Student: Which surface of the target, a gammaproteobacterial dihydrofolate reductase, does this 77-residue minibinder cover?
The target sequence is MEITLIAALNNAYTIGINQSLPWHLPKDLKFFMDTTKHHTIIMGRKTFESIGKPLPHRRNIVITSQKLTVDGIELYSSLTDALNACKDDKEVFITGGSRIYQEALPIATKMYLTFVNSWDEGDTYFPYFNPHHWTRANIQYIEKDDKHAFDFSFQTFIKKKAC
The starting binder is MTEKEKKEKLEKKIEELKKRAMKELDGITEEEIASLSPIGHYFHALYHPGDLWSEEKIEENFKEFVKFAKKILKKRK

Modelled complex:
């Protein structure tokens, strides 16, 4: 099973502020939606509350110890339990927040990272990852325009094979 | 240039930038640089995506970082 982190982060590794993204990048949203469509997404409670409702056309899993009465989501108390529920999946996406990224990083096999050229301040951050353990497999640069205030790039990282 | 030589050159540049940050920013220590703060996280960005940058872009980005870091430090007082 491929365990894939998907995130957007800026020059200070900020991923959010006050349960929201500090930027508006429609092409990044489209990339996220297209990439995760028909797959399982796994997120923390605060990330789900930020979205407000389950995303259509994919399996929505929320990690929390609280009971939530929301149609269209599955609840698990831990990342381990969530992943056990995905045994038949070929690929699952870890969609945040900071704590869930941190927990998943040691077992992740792929990352889709959007690097945003911004200095927006935040209160949540993408975790450190060892650059020697990951290979950049792809990069696509996107220039700012009338709908995108910042330059950004889509980068794909693959976990190096242990020897 | 080999991948090993590129990595060694980048690592040396990152250490140089850490020393410059401590000189240019009052109250910044090696502990702050290593922390999970906004200031510390910048030094991880120098590995990715900073590994793709020219020396000119690294210098420009570092100047922007210093401005950003000064704003953060001012708010702590």
């Amino acid at each position: 099973m491929e365990i894939t982190l998907i995130a957007a982060l800026n020059n200070a590794y900020t991923i959010g502020i006050n349960q929201s993204l500090p930027w508006h990048l429609p092409k990044d949203l489209k990339f996220f939606m297209d990439t995760t469509k028909h797959h399982t997404i796994i997120m923390g409670r605060k990330t789900f509350e930020s979205i407000g409702k389950p995303l259509p056309h994919r399996r929505n899993i929320v990690i929390t110890s609280q009971k939530l009465t929301v149609d269209g989501i599955e609840l698990y108390s831990s990342l381990t339990d969530a992943l056990n529920a995905c045994k038949d999946d070929k690929e699952v996406f870890i969609t945040g927040g900071s704590r869930i990224y941190q927990e998943a990083l040691p077992i992740a096999t792929k990352m889709y990272l959007t690097f945003v050229n911004s200095w927006d301040e935040g209160d949540t951050y993408f975790p450190y990852f060892n650059p020697h353990h990951w290979t950049r497999a792809n990069i696509q640069y996107i220039e700012k325009d009338d709908k995108h205030a910042f330059d950004f790039s889509f980068q794909t990282f693959i976990k190096k094979k242990a020897c | 240039m080999t991948e090993k030589e590129k990595k060694e050159k980048l690592e040396k540049k990152i250490e140089e930038l850490k020393k410059r940050a401590m000189k240019e920013l009052d109250g910044i220590t090696e502990e702050e640089i290593a922390s999970l703060s906004p200031i510390g996280h910048y030094f991880h960005a120098l590995y990715h995506p900073g590994d793709l940058w020219s020396e000119e872009k690294i210098e420009e980005n570092f100047k922007e970082f210093v401005k950003f870091a000064k704003k953060i430090l001012k708010k702590r007082k």

Tutor: It covers strands and loops rich in aromatic residues, including the target's Y13, F115, W119, Y125 and F129, with R136 and E121 supplying charges. It does so mainly through its third and fourth helices. All structures here are predicted, and every outcome is computed from them rather than measured.

Student: What does P38K/Y47K do to the starting binder?

Tutor: It is computed to be strongly unfavorable. The binder's loop residue P38 rests on the target's Y125, and Y47 in helix 3 on the target's P131. With lysines there, no reliable binding arrangement is predicted. Flexible, charged chains may be poor replacements for these rings.

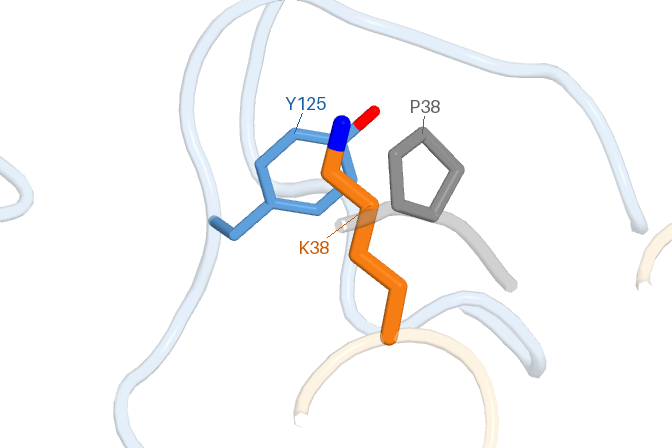
P38K beside the target's Y125, with the old side chain gray, the new one orange and target residues blue. In every panel, a dashed line is a polar contact in that particular model; a bond that most other predictions lack is treated as absent in the text.

Student: And H41Q/F68L?

Tutor: This too is computed to be highly unfavorable, and the start remains the current lead. H41 in helix 3 lies against the target's Y13 and Y125, while F68 in helix 4 meets its A12, W119 and E121. The variant has no dependable placement, perhaps because both flat rings are gone.

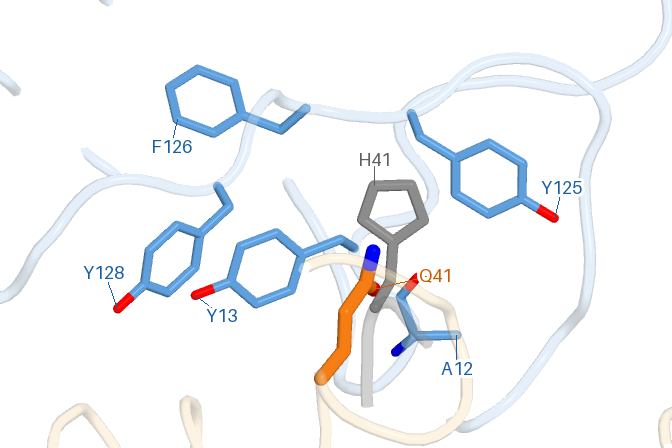
H41Q with the target's A12, Y13 and Y125.

Student: What about H48F/K71R?

Tutor: The pair is computed to be favorable and becomes the current lead. In helix 3, F48 gives up histidine's hydrogen bond to the target's R136 but lies against it, keeping the contacts with F129, P131 and F157. Phenylalanine plausibly suits those nonpolar neighbors. In helix 4, R71 bonds to the backbone of the target's W119, where lysine had no steady partner, although the binder's E64 loses its bond to W119. Either substitution could be responsible.

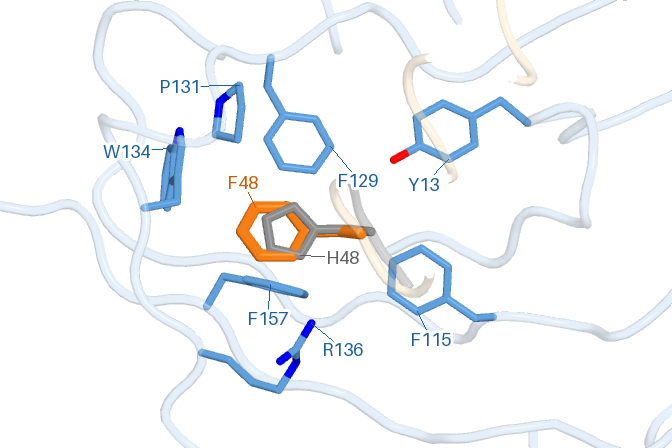
H48F among the target's F129, P131, R136 and F157.

Student: How does H41Q/L52R fare on that background?

Tutor: It is computed to be very unfavorable. Q41 keeps the target's Y13 and bonds to the backbone of F126, but loses Y125. L52 in helix 3 lies along the target's R136, so arginine there brings positive charges together, which probably repel.

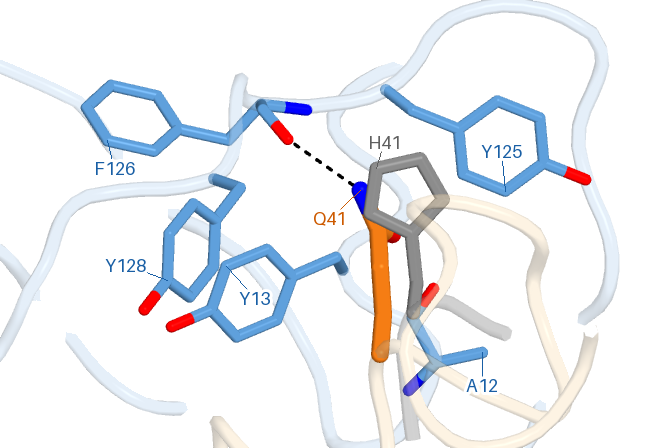
H41Q near the target's Y13, Y125 and F126.

Student: And L52F/F65E?

Tutor: A strongly unfavorable result is computed, with no trustworthy complex. The lead's L52 touches the target's R136, and its F65 in helix 4 touches W119. Glutamate would replace a nonpolar contact with a charge, and phenylalanine at 52 may be too bulky.

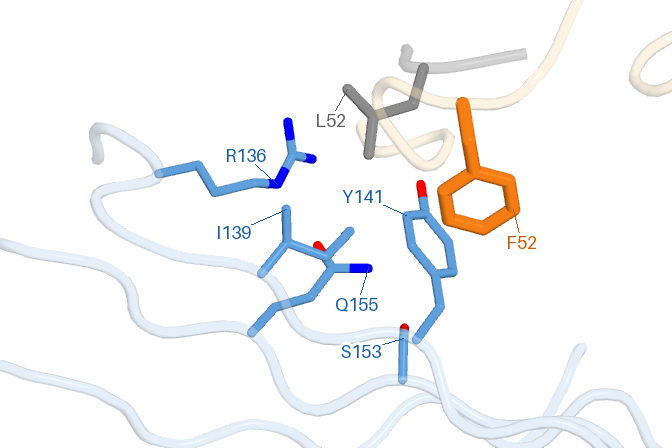
L52F laid onto the earlier design's pose, near the target's R136, I139 and Y141.

Student: What happens with L52P/E64R?

Tutor: That variant is also computed to be highly unfavorable. It alters binder residues resting on the target's R136 and W119, and its position on the target becomes uncertain. Proline lacks the backbone hydrogen a helix needs and may distort helix 3, while E64R reverses a charge in helix 4.

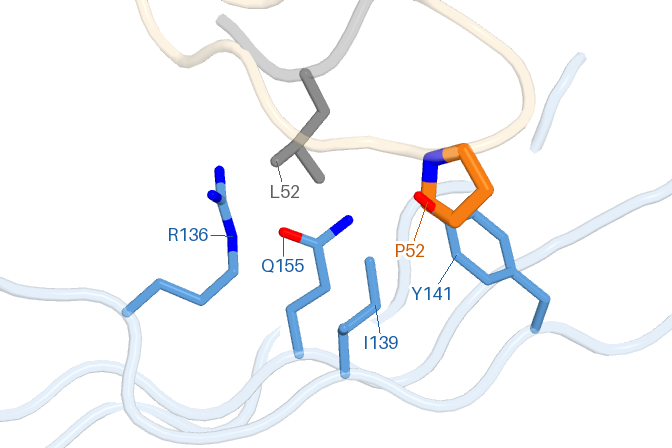
L52P superimposed on the earlier design's pose, beside the target's R136 and I139.

Student: What of P38V/R71Y?

Tutor: Together they are computed to be very unfavorable, and no clear binding arrangement emerges. The lead's P38 meets the target's Y125, and R71 bonds to the W119 backbone. Valine may loosen the binder's loop, and tyrosine lacks arginine's charge and flexible reach.

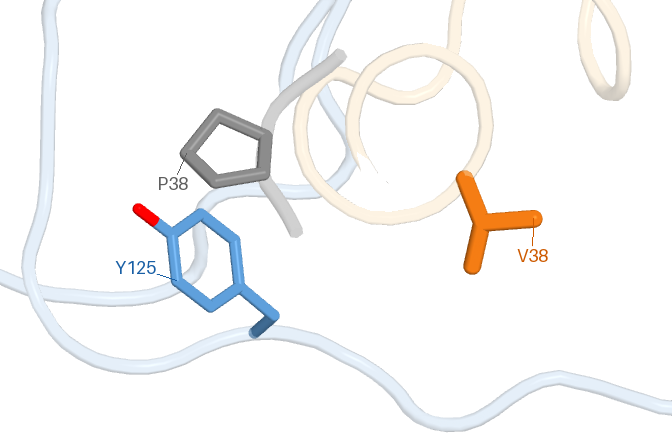
P38V placed on the earlier design's pose, beside the target's Y125.

Student: And Y47R/L52E?

Tutor: This is computed to be unfavorable. E52 trades leucine's contact with the target's R136 for a salt bridge, but R47 only grazes P131, which tyrosine covered. The binder's P49 also loses the target's F115. The new charge pair may not repay the lost packing.

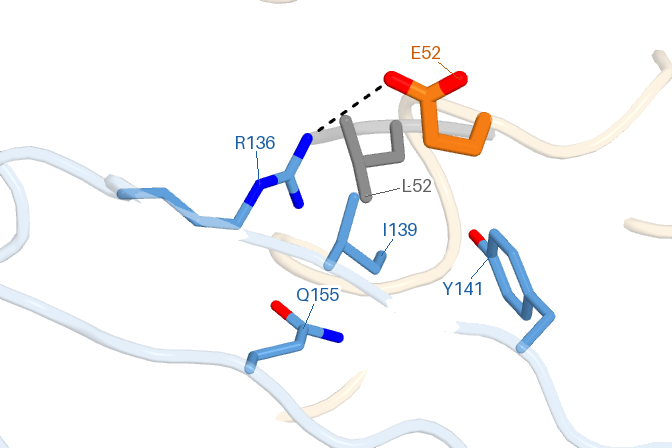
L52E with the target's R136, I139 and Y141.

Student: How about P49V/R76L?

Tutor: It is computed to be strongly favorable, so both substitutions join the current lead. V49 touches the target's F115 as proline did, and position 76 in helix 4 has no steady target contact before or after. Elsewhere, the binder's H41 gains packing and a hydrogen bond to the backbone of the target's A12, while F48 and L52 stop packing on R136. Removing a proline may let helix 3 settle differently, though R76L could also contribute.

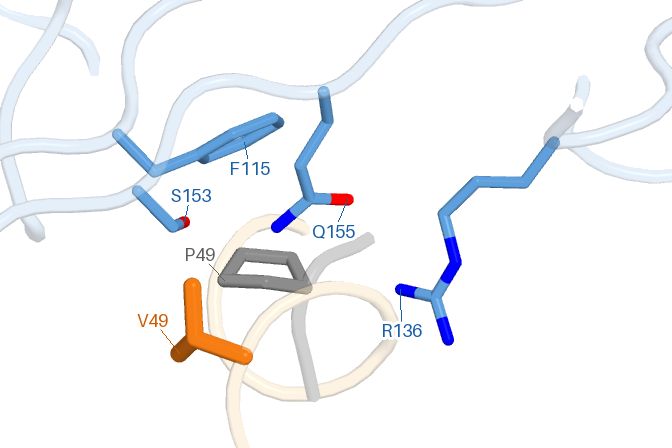
P49V near the target's F115 and Q155.

Student: What does F48Q/E64V do?

Tutor: The substitutions are computed to be unfavorable. The lead's F48 now touches the target's F115, F129, P131 and F157, and its backbone bonds to R136 and Q155. Q48 keeps all but P131, and V64 meets W119 as glutamate did. A polar amide may sit poorly among aromatic rings, but the valine's share is unknown.

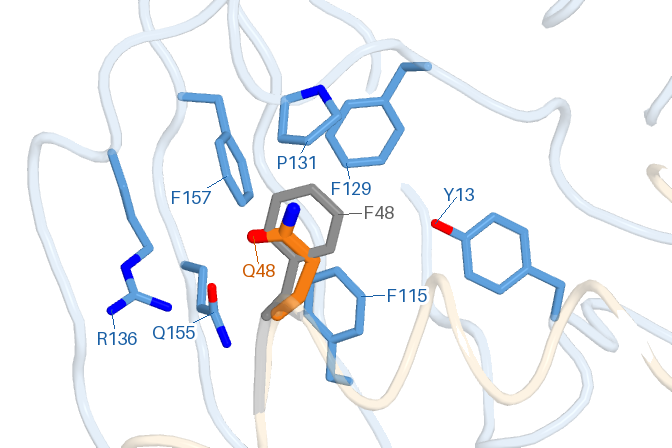
F48Q among the target's F115, F129, P131 and F157.

Student: And E11W/F65S?

Tutor: That is computed to be highly unfavorable. In the binder's first helix, W11 rests on the target's H132, which glutamate hardly reached. S65 still touches the target's W119, but presumably covers much less than phenylalanine. The binder's P38, W53 and F68 also lose contact with the target's Y125, Y141 and A12, respectively.

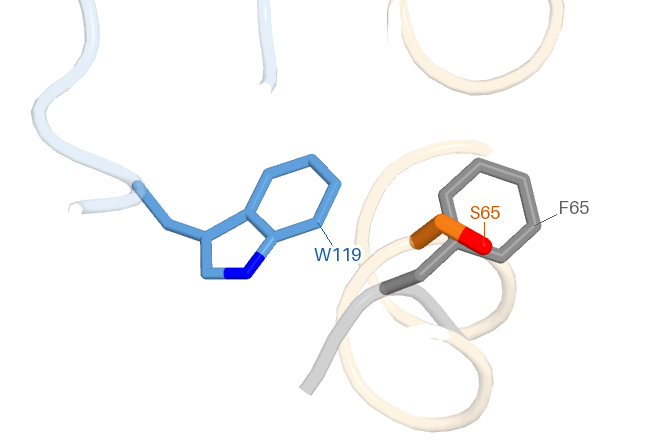
F65S beside the target's W119.

Student: What about F48L/K57R?

Tutor: It is computed to be about neutral, so the lead stays. L48 keeps the target's aromatic cluster but loses P131, as glutamine did, suggesting that nonpolar character matters more than that contact. In helix 4, R57 retains lysine's hydrogen bond to the target's Y141 and salt bridge to D151, and adds a bridge to E143, with no net gain for the pair.

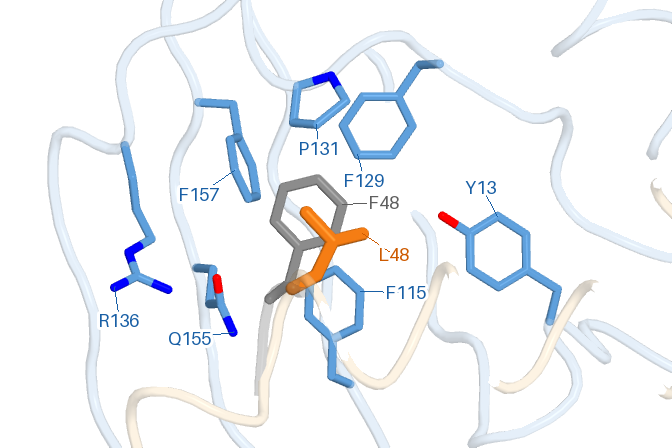
F48L with the target's F115, F129, P131 and F157.

Student: How does H44W/K70R do?

Tutor: The result is computed to be favorable, and this variant is the new current lead. W44 in helix 3 lies against the target's Y13 and Y128, as histidine did. Its larger ring may cover them better. Position 70 in helix 4 has no steady target partner either way, so tryptophan is the likelier cause, though it is not isolated.

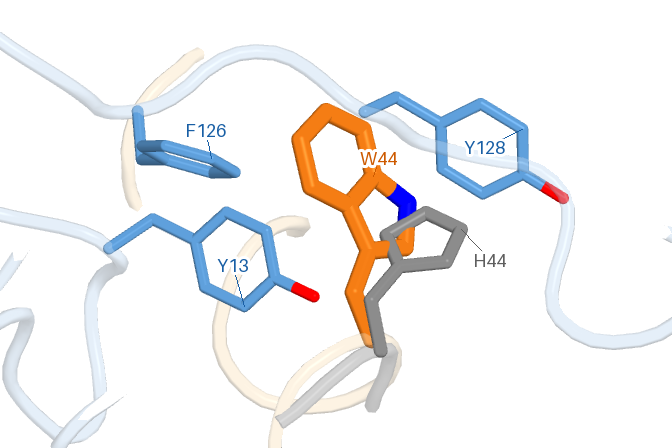
H44W beside the target's Y13 and Y128.

Student: And N61L/I72N?

Tutor: They are computed to be very unfavorable, leaving no reliable complex. The binder's N61 in helix 4 hydrogen-bonds to the target's N11, N117 and W119, which a leucine side chain cannot do. I72, further along that helix, only brushes the target's E121, but might support the binder's fold.

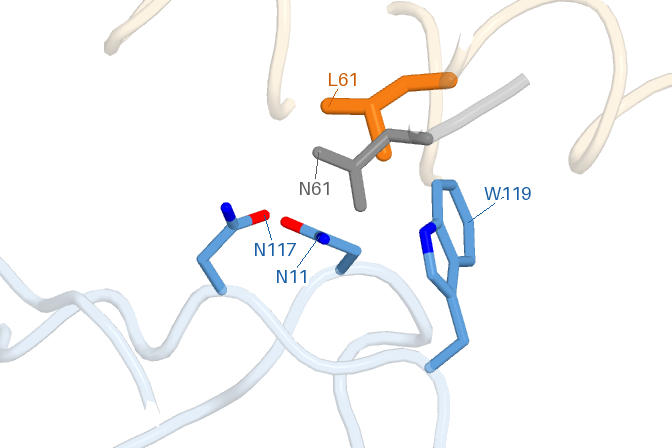
N61L among the target's N11, N117 and W119.

Student: What comes of Y42F/K57I?

Tutor: Essentially no change is computed, and the lead is kept. F42 in helix 3 meets the target's N11 and W119 just as tyrosine did, so the hydroxyl seems dispensable. I57 gives up lysine's bonds to the target's Y141 and D151 and scarcely reaches N117. As with arginine, the charge pairing here appears to matter little.

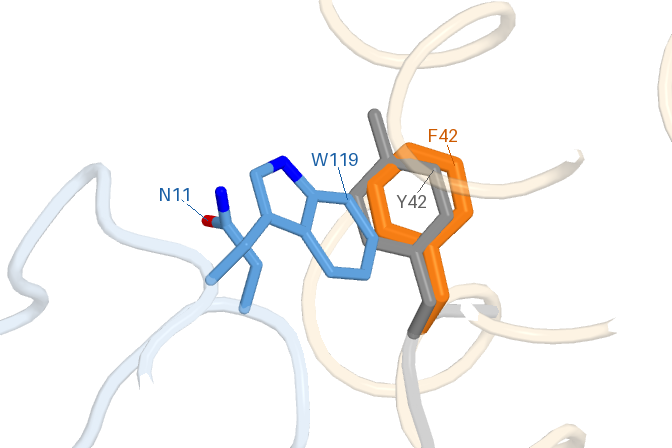
Y42F next to the target's N11 and W119.

Student: What about P38I/D51E?

Tutor: This variant is computed to be strongly unfavorable. I38 only skims the target's A12 and Y125, whereas proline rests on Y125. E51 in helix 3 preserves aspartate's salt bridge to the target's R136, but the binder's N61 loses its bond to W119. Proline may shape the loop, although a longer acid at 51 could also shift the fit.

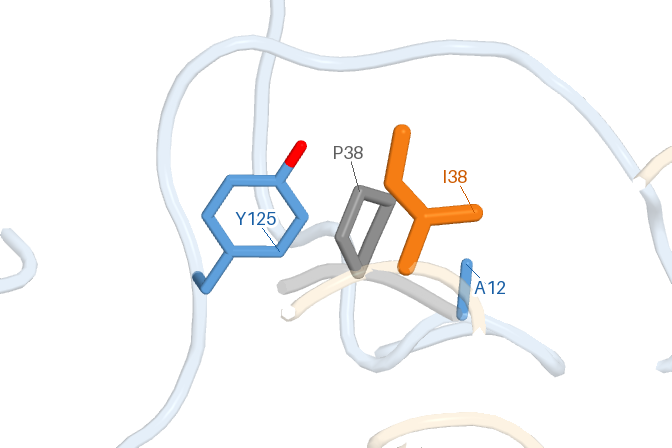
P38I near the target's A12 and Y125.

Student: And H41Q/F65Y?

Tutor: It is computed to be unfavorable. Q41 holds only the target's Y13, losing histidine's packing on A12 and Y125 and its bond to the A12 backbone. Y65 stays on the target's W119, though the binder's N61 no longer bonds there. Each variant with H41Q falls behind, suggesting that the ring matters, but it always comes with another substitution.

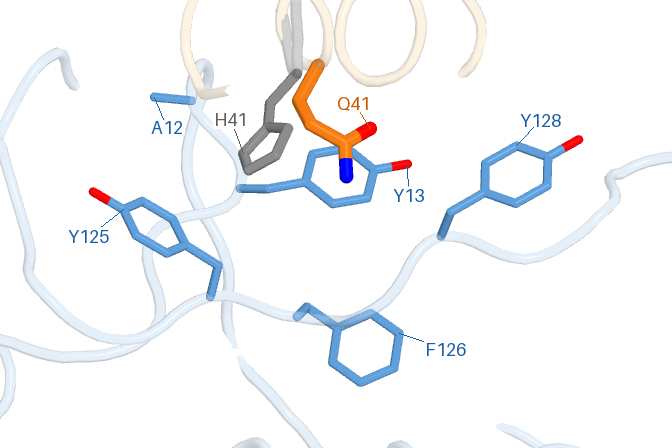
H41Q with the target's A12, Y13 and Y125.

Student: How does E64T/I72L compare?

Tutor: The pair is computed to be highly unfavorable. T64 touches the target's W119 and L72 grazes E121, just as the original residues do. The contacts do not explain this result.

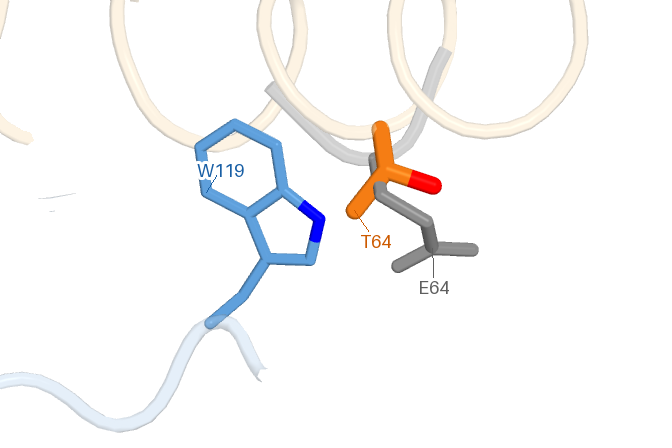
E64T beside the target's W119.

Student: And N61D/I72V?

Tutor: A strongly unfavorable outcome is computed. D61 makes only faint contact with the target's N11, N117 and W119, losing asparagine's hydrogen bonds, and V72 loses the slight contact with E121. Aspartate adds a charge and its side chain cannot donate hydrogen bonds, which may break that network. Position 72 changes in both N61 variants, however, so it may share responsibility.

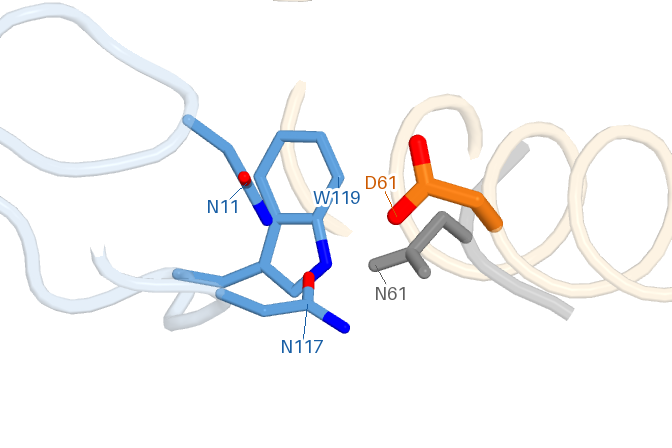
N61D with the target's N11, N117 and W119.

Student: Which design is best overall?

Tutor: The one carrying H44W/H48F/P49V/K70R/K71R/R76L. It is computed to be far more favorable than the start, with a confidently predicted interface.
Its sequence is MTEKEKKEKLEKKIEELKKRAMKELDGITEEEIASLSPIGHYFWALYFVGDLWSEEKIEENFKEFVKFARRILKKLK

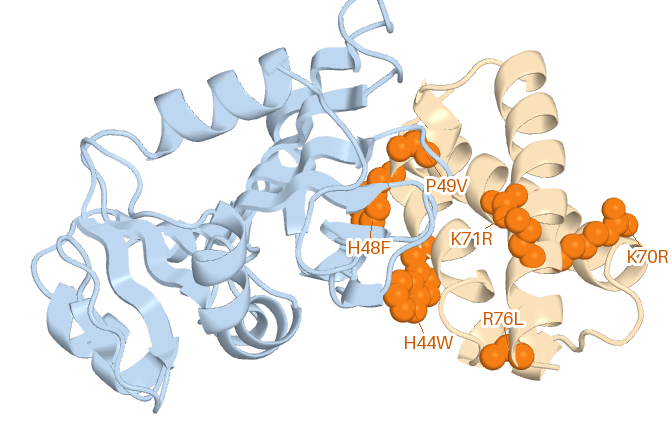
The whole final complex, with the target pale blue, the binder pale orange and side chains that differ from the start as orange spheres.

Student: So what does this target want from a binder?

Tutor: The predictions favor broad nonpolar coverage, though paired substitutions make each preference an inference. On the binder's helix 3, they favor histidine at 41 against the target's A12, Y13 and Y125, tryptophan at 44 on Y13 and Y128, and tyrosine at 47 on P131. Phenylalanine or leucine at 48 and valine at 49 suit the patch around the target's F115, with leucine at 52 on I139 and Y141. Aromatic rings at binder positions 42, 65 and 68 gather around the target's W119.

For polar contacts, the favored design uses N61 to bond with the target's N11, N117 and W119, D51 to pair with R136, and R71 and K75 to pair with E121. Binder position 57 appears tolerant. The predictions favor keeping P38, E64 and I72, and avoiding small or charged replacements for the interface rings, a positive charge beside the target's R136, and proline within helix 3.